# Fitting a minibinder to a glyoxalase-like domain

How does a small helical protein cover a surface that mixes oily and charged groups? This site on a glyoxalase-like domain-containing protein from Moheibacter sets aromatic and aliphatic side chains, mostly on strands, among lysines and acidic residues.

Target sequence: MEKPKYVQGSINWRDLTTYKADELREFYQSVAGWTSQGLDMKDGENAYQDYVMKDAKGNSVAGICHSRGANTGVPPQWVAYISVENVDESVENALKLGGKLLKEYKSKEGTLFYAMIEDPAGAVFALAKI

Starting binder, 91 residues: MSEEEKEELREDLREAVKMVLEAVEELREEGSSEKFKEARKELERIIKKYGLKIDKEYEAGNLVIQIGMFIIAGGFDSIEDLVDYLEDKVN

Computed backbone of the complex, before any changes:
Amino acid sequence: MEKPKYVQGSINWRDLTTYKADELREFYQSVAGWTSQGLDMKDGENAYQDYVMKDAKGNSVAGICHSRGANTGVPPQWVAYISVENVDESVENALKLGGKLLKEYKSKEGTLFYAMIEDPAGAVFALAKI
Amino acid sequence: MSEEEKEELREDLREAVKMVLEAVEELREEGSSEKFKEARKELERIIKKYGLKIDKEYEAGNLVIQIGMFIIAGGFDSIEDLVDYLEDKVN
């Protein structure tokens, strides 16, 4: 399977991480007409679900996730995933312009393929390598 | 761990990542997938085979779903990035 081919600067995913994921799943289903598919998760012995949200045609459009496990500490806002060719360069530019790096993942060669950033106005987004 | 065992481990982890790729494709096309459970079981087998440990926060099932999310979001250069991530998390 090949990864999707995205364009520099496009927004191709978005997540909401929240302490009220079950309630907000129902909220967005009512407000936006979304449906959802649960993904089985665990936090120690406790099972729970995070959600993939879907539009009226069944296309996956967003994640709604609990603020648990690996998502602990992710700011509770909609986080757009902006696709970029070079995550390292984009992070460097963000830091020069007053942004803050919140989270990152690197390849074995040491190059970034993912970064979560707070912009100078406090909004949070993610950079995903094309 | 010997260099041969490290390479064998990495190959096993690569196969687990490929199972997650198939699970995501199935999720996109059919709205759900049982292959996430198969990938979780395979990762659990690998952890036991090599005597590895993962952080409690990153239980095998949660790692499988995290890999799935990277695949969905497109945040990786090749599957090797996802194998690198997984290898780092299983110590």
């Amino acid at each position: 399977m090949e990864k999707p081919k995205y364009v520099q600067g496009s927004i191709n995913w978005r997540d909401l991480t929240t302490y009220k994921a079950d309630e907000l799943r129902e909220f967005y289903q009512s407000v936006a007409g979304w449906t959802s598919q649960g993904l089985d998760m665990k936090d120690g012995e406790n099972a729970y679900q995070d959600y993939v949200m879907k539009d009226a045609k069944g296309n996956s459009v967003a994640g709604i996730c609990h603020s648990r496990g690996a998502n602990t500490g992710v700011p509770p806002q909609w986080v757009a995933y902006i696709s970029v060719e070079n995550v390292d360069e984009s992070v460097e530019n963000a830091l020069k312009l007053g942004g803050k790096l919140l989270k990152e993942y690197k390849s074995k060669e040491g190059t970034l393929f993912y970064a979560m950033i707070e912009d100078p106005a406090g909004a949070v987004f993610a950079l995903a390598k094309i | 761990m010997s260099e041969e065992e490290k390479e064998e481990l990495r190959e096993d982890l690569r196969e687990a990542v490929k199972m997650v790729l198939e699970a995501v494709e199935e999720l996109r096309e059919e709205g759900s997938s049982e292959k996430f459970k198969e990938a979780r079981k395979e990762l659990e087998r690998i952890i036991k085979k090599y005597g590895l440990k993962i952080d409690k926060e990153y239980e095998a099932g949660n790692l499988v779903i995290q890999i799935g999310m990277f695949i969905i979001a497109g945040g990786f250069d090749s599957i090797e990035d996802l194998v690198d991530y997984l290898e780092d998390k299983v110590n």

All structures and effects on binding described here are computed predictions, and none is measured. Each mutant is made from and compared with the parent, the best design so far.

## Around the target's aromatic patch

What happens with E57N in a binder loop and F70Y in helix 3? Predicted affinity decreases, and the parent stays. Its F70 lies against target Y105 and Y114, while E57 only grazes the target. The added hydroxyl may be costly to bury, but the mutant cannot be placed reliably, and neither change is tested alone.

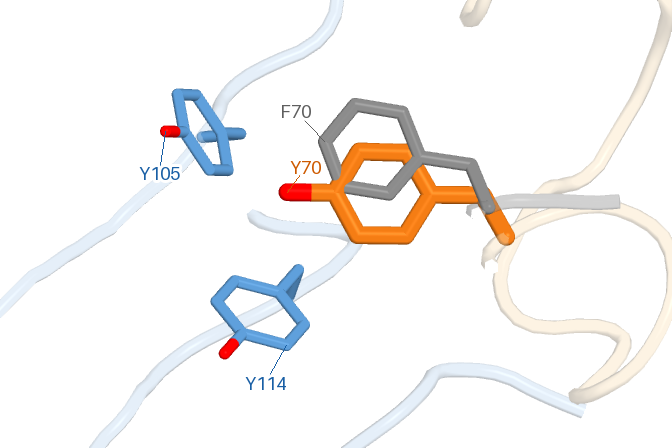
F70Y beside target Y105 and Y114, with the old side chain gray, the new one orange and target residues blue. In every panel, a dashed line is a polar contact in that particular model; the description keeps to bonds found in a majority of the models.

How does the binder fare with R10N in helix 1 and K56I in a loop? It scores below the parent, so both are dropped. Binder R10 sits near the similarly charged target K108, and K56 brushes target G44. Removing a repulsion sounds helpful, but the mutant's pose is too uncertain to explain the loss.

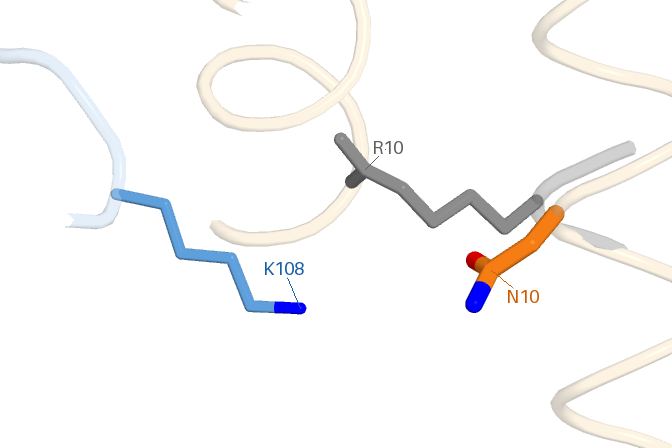
R10N near target K108, with the mutant laid onto the parent's pose.

What does F76L do in the loop after binder helix 3? Predicted affinity increases greatly, and this mutant becomes the parent. F76 rests on target K3 and forms a backbone hydrogen bond to it; L76 instead meets target F113 and I130. The smaller, branched side chain plausibly fits this hydrophobic spot better. Wider shifts may contribute: binder E25 gains a salt bridge to target K3, and binder R10 leaves target K108.

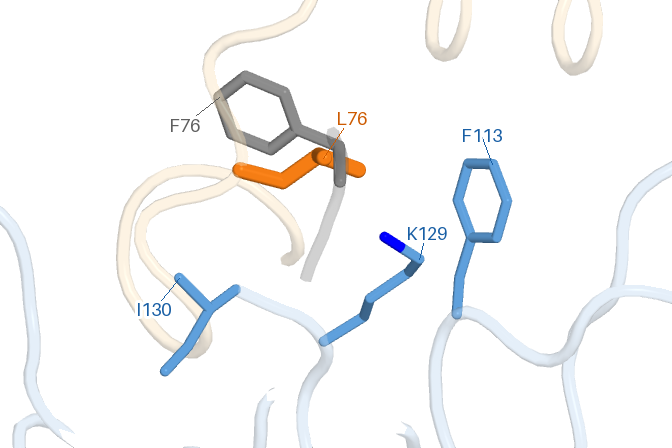
F76L with target F113, K129 and I130, the earlier binder laid onto the mutant's pose.

Does the binder loop change Y58M matter? Predicted binding is essentially unchanged, and the parent is kept. Neither side chain holds a lasting contact in this pose, which may explain the tolerance.

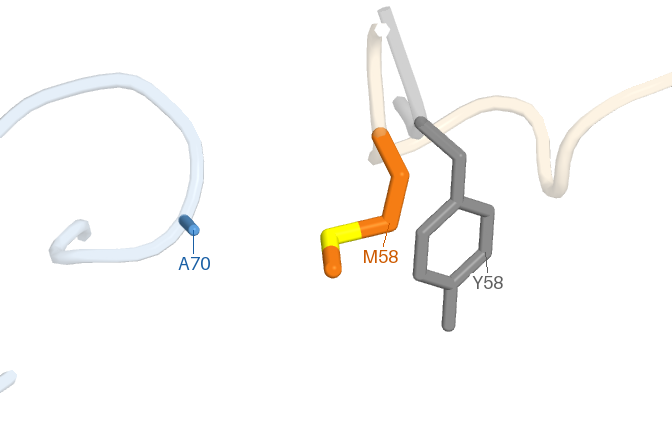
Y58M near target A70.

## Helix 3 and its neighbours

What follows from I65R in binder helix 3? Predicted binding is reduced, so isoleucine stays. I65 lies against target L39 and M41. Arginine keeps the M41 contact and forms salt bridges with target D15 and D50, but loses L39. The new ion pairs probably fail to repay the lost hydrophobic fit and the cost of stripping water from the charges.

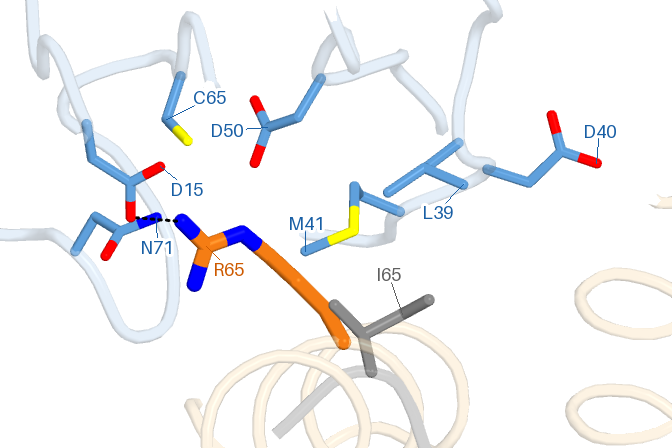
I65R among target D15, L39, M41 and D50.

And Q66V in binder helix 3 with Y85W in helix 4? The mutant scores about level with the parent and is set aside. Valine touches target Y105, as glutamine does. Tryptophan stays on target F113 and hydrogen-bonds to the backbone of target K106, but gives up tyrosine's contact with Y105, perhaps an even trade.

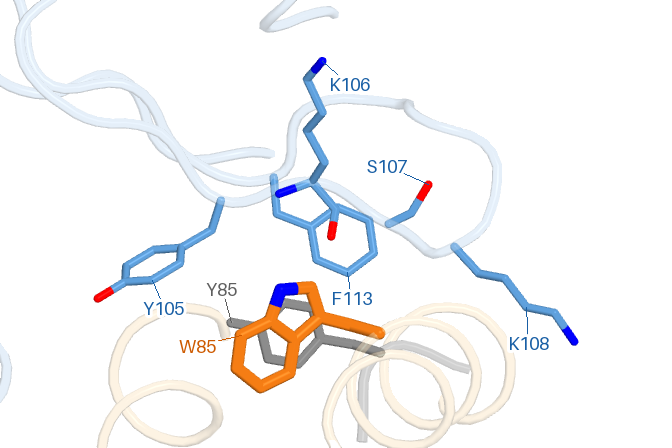
Y85W beside target Y105, K106 and F113.

What if the binder takes two acids, G74E in helix 3 and K89D in helix 4? Predicted affinity decreases sharply, and both are discarded. G74 lightly touches target Y6, S83 and A128 through I130, while K89 skims target K106. The mutant docks differently, with E74 near the like charges of target D15 and D50, and D89 paired with target K54. The original pose may lack room for glutamate, though the paired changes leave the cause open.

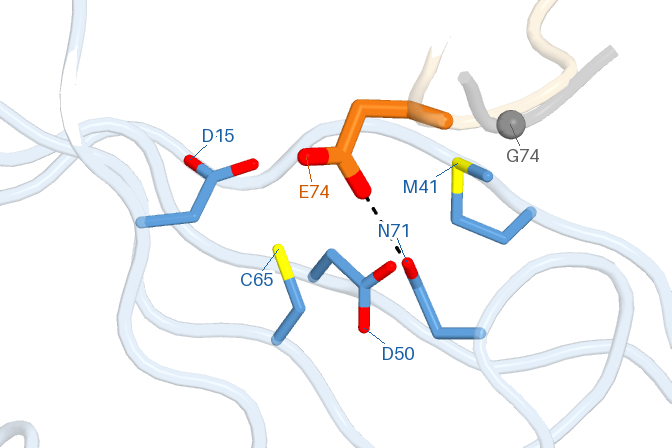
G74E with target D15, M41 and D50, the parent laid onto the mutant's pose.

How about L27A in binder helix 1 and D88F in helix 4? Predicted affinity holds about steady, and the parent remains. Alanine sheds leucine's faint contacts around target V52. Phenylalanine touches target K108, as aspartate does, and adds target S107, with no evident net benefit for the pair.

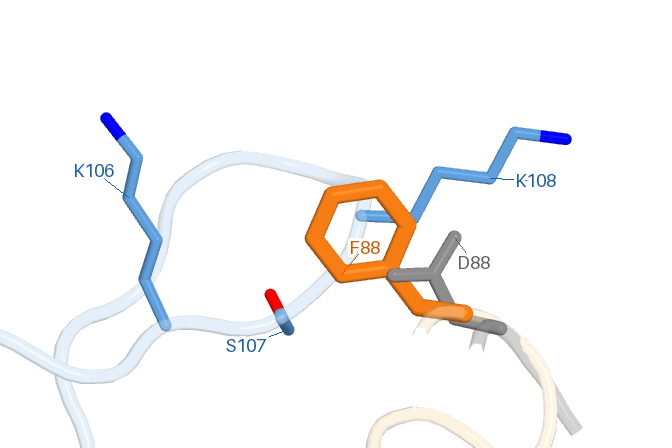
D88F alongside target K106, S107 and K108.

What does F70S do on its own in binder helix 3? The mutant scores far below the parent, so F70 stays. In this parent the ring presses against target Y105 and F113, whereas serine makes no stable contact. Together with the earlier tyrosine mutant, this suggests that the aromatic patch favors a large, wholly nonpolar partner.

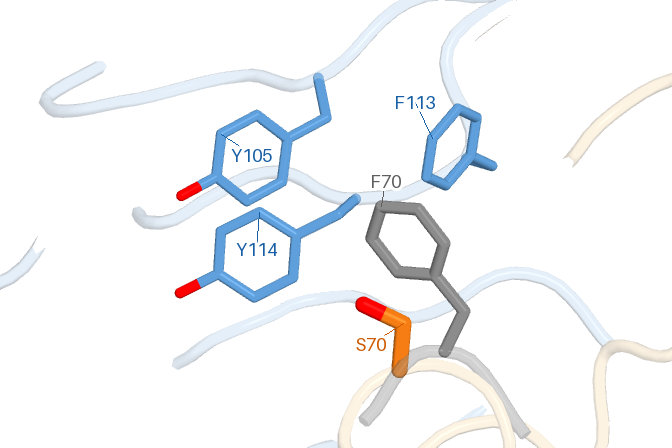
F70S facing target Y105, F113 and Y114.

## The binder's loops and adjoining helices

Do two modest binder loop changes, S33A and E57D, register? Predicted binding is improved, and both are carried forward. Alanine settles against target Q37, which serine only brushes, and D57 grazes target A70 where E57 has no regular partner. Binder M69 also gains contact with target W13. Closer packing may be responsible, but neither change is isolated.

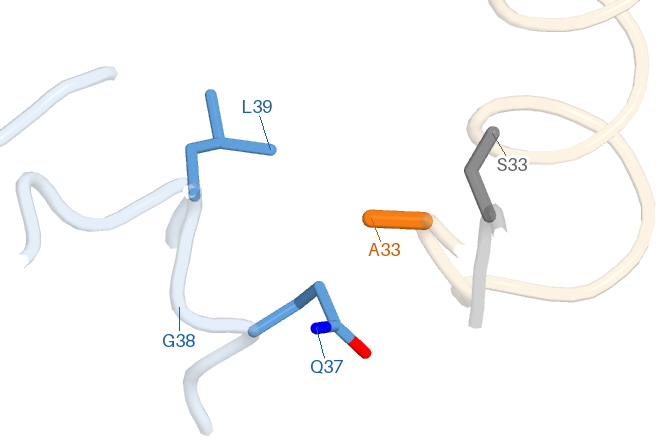
S33A next to target Q37, G38 and L39.

What comes of combining E59P in a binder loop, Q66L in helix 3, and D81L and Y85F in helix 4? Predicted affinity increases, making this the parent. P59 keeps the contact with target K42, and L66 stays on target Y105 without glutamine's hydrogen bond. L81 leans on target F113, which aspartate hardly reaches, while F85 retains target Y105 and F113 but loses K106. A more hydrophobic cover for these rings is a likely reason, with credit belonging to the set.

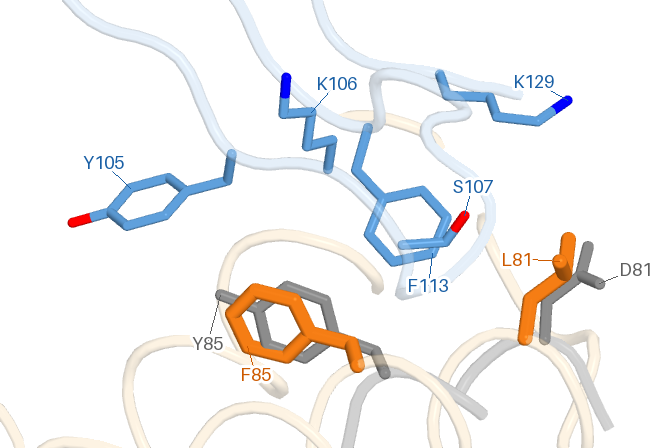
Y85F and D81L around target Y105, K106, F113 and K129.

Where do A33V in a binder loop and G74D in helix 3 lead? Predicted binding is greatly reduced, and neither is kept. Valine retains target Q37 and adds L39. Aspartate presses on target A128, which glycine only skims, while binder L66 loses target Y105 and binder M69 loses target Y81 and Y114. Both mutants with an acid at 74 fare badly, hinting that bulk or charge there disturbs helix 3, although each carries a second change.

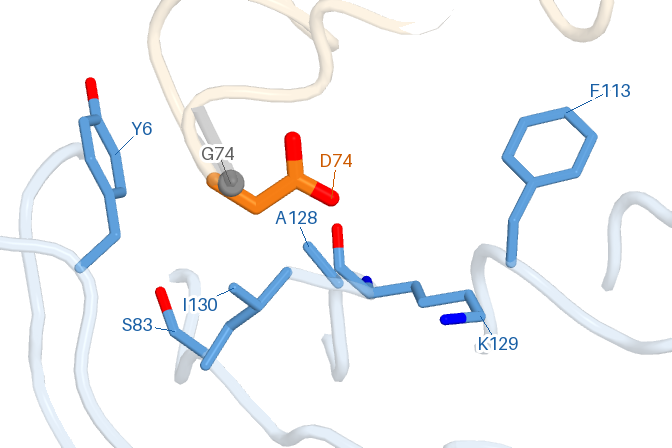
G74D amid target Y6, S83, A128 and I130.

What about R40Q and K48E in binder helix 2, plus M69H and I72F in helix 3? The mutant scores roughly even with the parent, which stays. Histidine keeps methionine's contacts with target Y81 and Y114 and adds hydrogen bonds to target D15 and Y114. F72 preserves isoleucine's contacts with target Y6 and W13 and reaches S60. Position 40 loses a faint touch on target D40, and 48 has no steady partner either way. The new hydrogen bonds may merely replace those made with water.

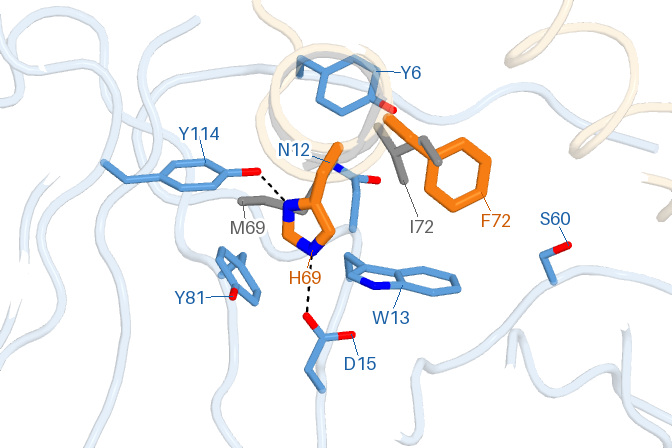
M69H and I72F among target Y6, W13, D15, S60, Y81 and Y114.

## Along the target's strands

How does R40Q in binder helix 2 behave when paired with N91S at the chain's end? This mutant scores above the parent and replaces it. R40 scarcely meets target D40, whereas Q40 now hydrogen-bonds to its backbone. Neither residue at 91 engages the target. The new bond is a plausible cause, though it is absent from the previous mutant and R40Q is never tested alone.

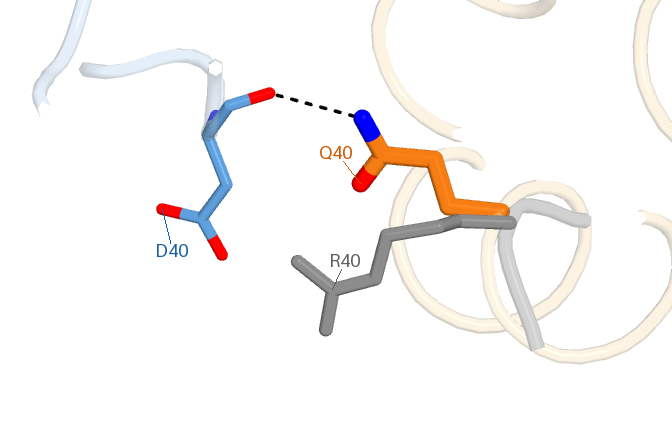
R40Q beside target D40.

What is the effect of Y58L in a binder loop with N62Y in helix 3? Predicted affinity decreases, and the parent stands. Y58 now rests on target A70 and Y105, while leucine only brushes Y105. N62 contacts target M41 and hydrogen-bonds to the backbone of K42; Y62 turns instead to target A70 and Y105. Binder Q40, P59 and I65 also lose contacts along target D40 to K42, suggesting a loosened grip on that strand.

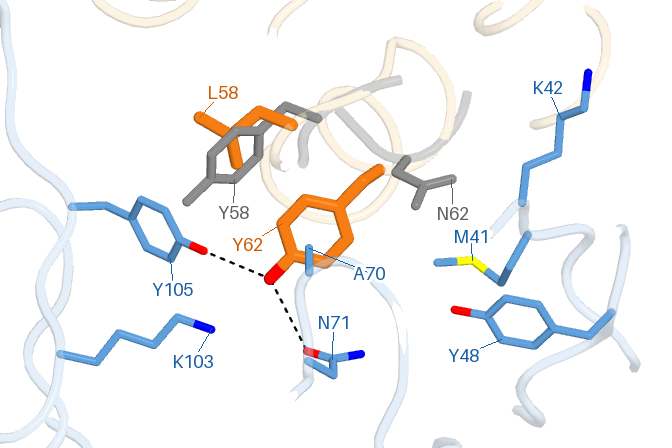
N62Y and Y58L with target M41, K42, A70 and Y105.

What happens with R28M in binder helix 1 and the loop change Y58T? Predicted binding is about unchanged, so neither is adopted. Methionine exchanges arginine's hydrogen bond to target Y6 for packing against target W13 and S60. Threonine gives up target A70 and Y105. These effects may cancel, or both may be small.

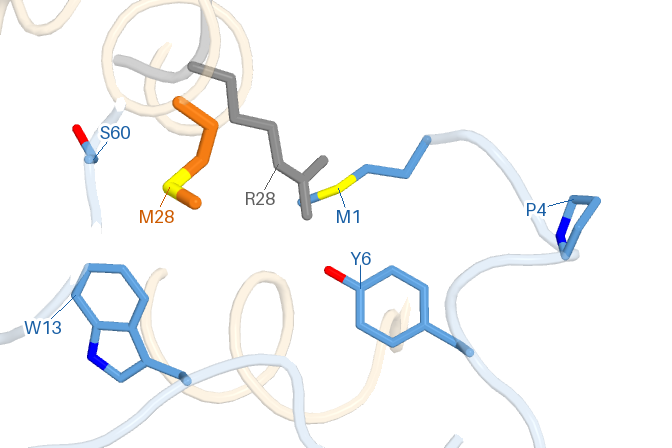
R28M near target Y6, W13 and S60.

## The interface as a whole

The best design carries S33A, R40Q, E57D, E59P, Q66L, F76L, D81L, Y85F and N91S. It scores far above the start, and its interface is predicted with confidence.

Final sequence: MSEEEKEELREDLREAVKMVLEAVEELREEGSAEKFKEAQKELERIIKKYGLKIDKDYPAGNLVILIGMFIIAGGLDSIELLVDFLEDKVS

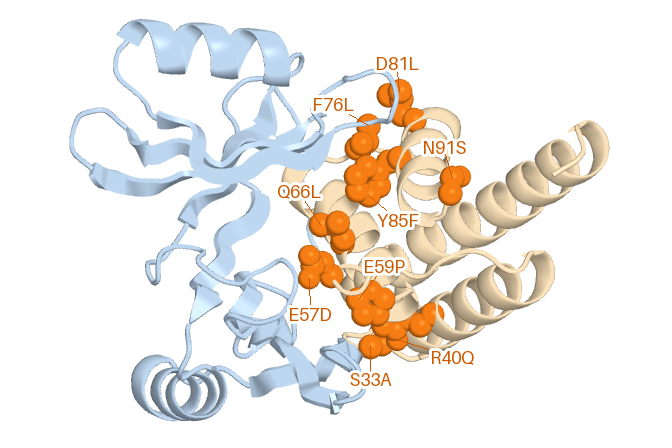
The final complex, with the target pale blue, the binder pale orange and side chains that differ from the start as orange spheres.

The predictions favor a nonpolar cover for target Y105, F113 and Y114. Binder F70 and L76 have the clearest support, each from a single change, while L66, L81 and F85 are supported only as part of a group. Along target Q37 to K42, they favor a hydrophobic residue at binder 65 and, less certainly, alanine at 33 and amides at 40 and 62 that hydrogen-bond to the target's backbone. Binder 58 appears more forgiving.

They disfavor a small polar residue at binder 70, arginine at 65 despite its salt bridges, and probably a bulky ring at 62. Glycine remains the safest choice at 74, where both acids accompany large predicted losses.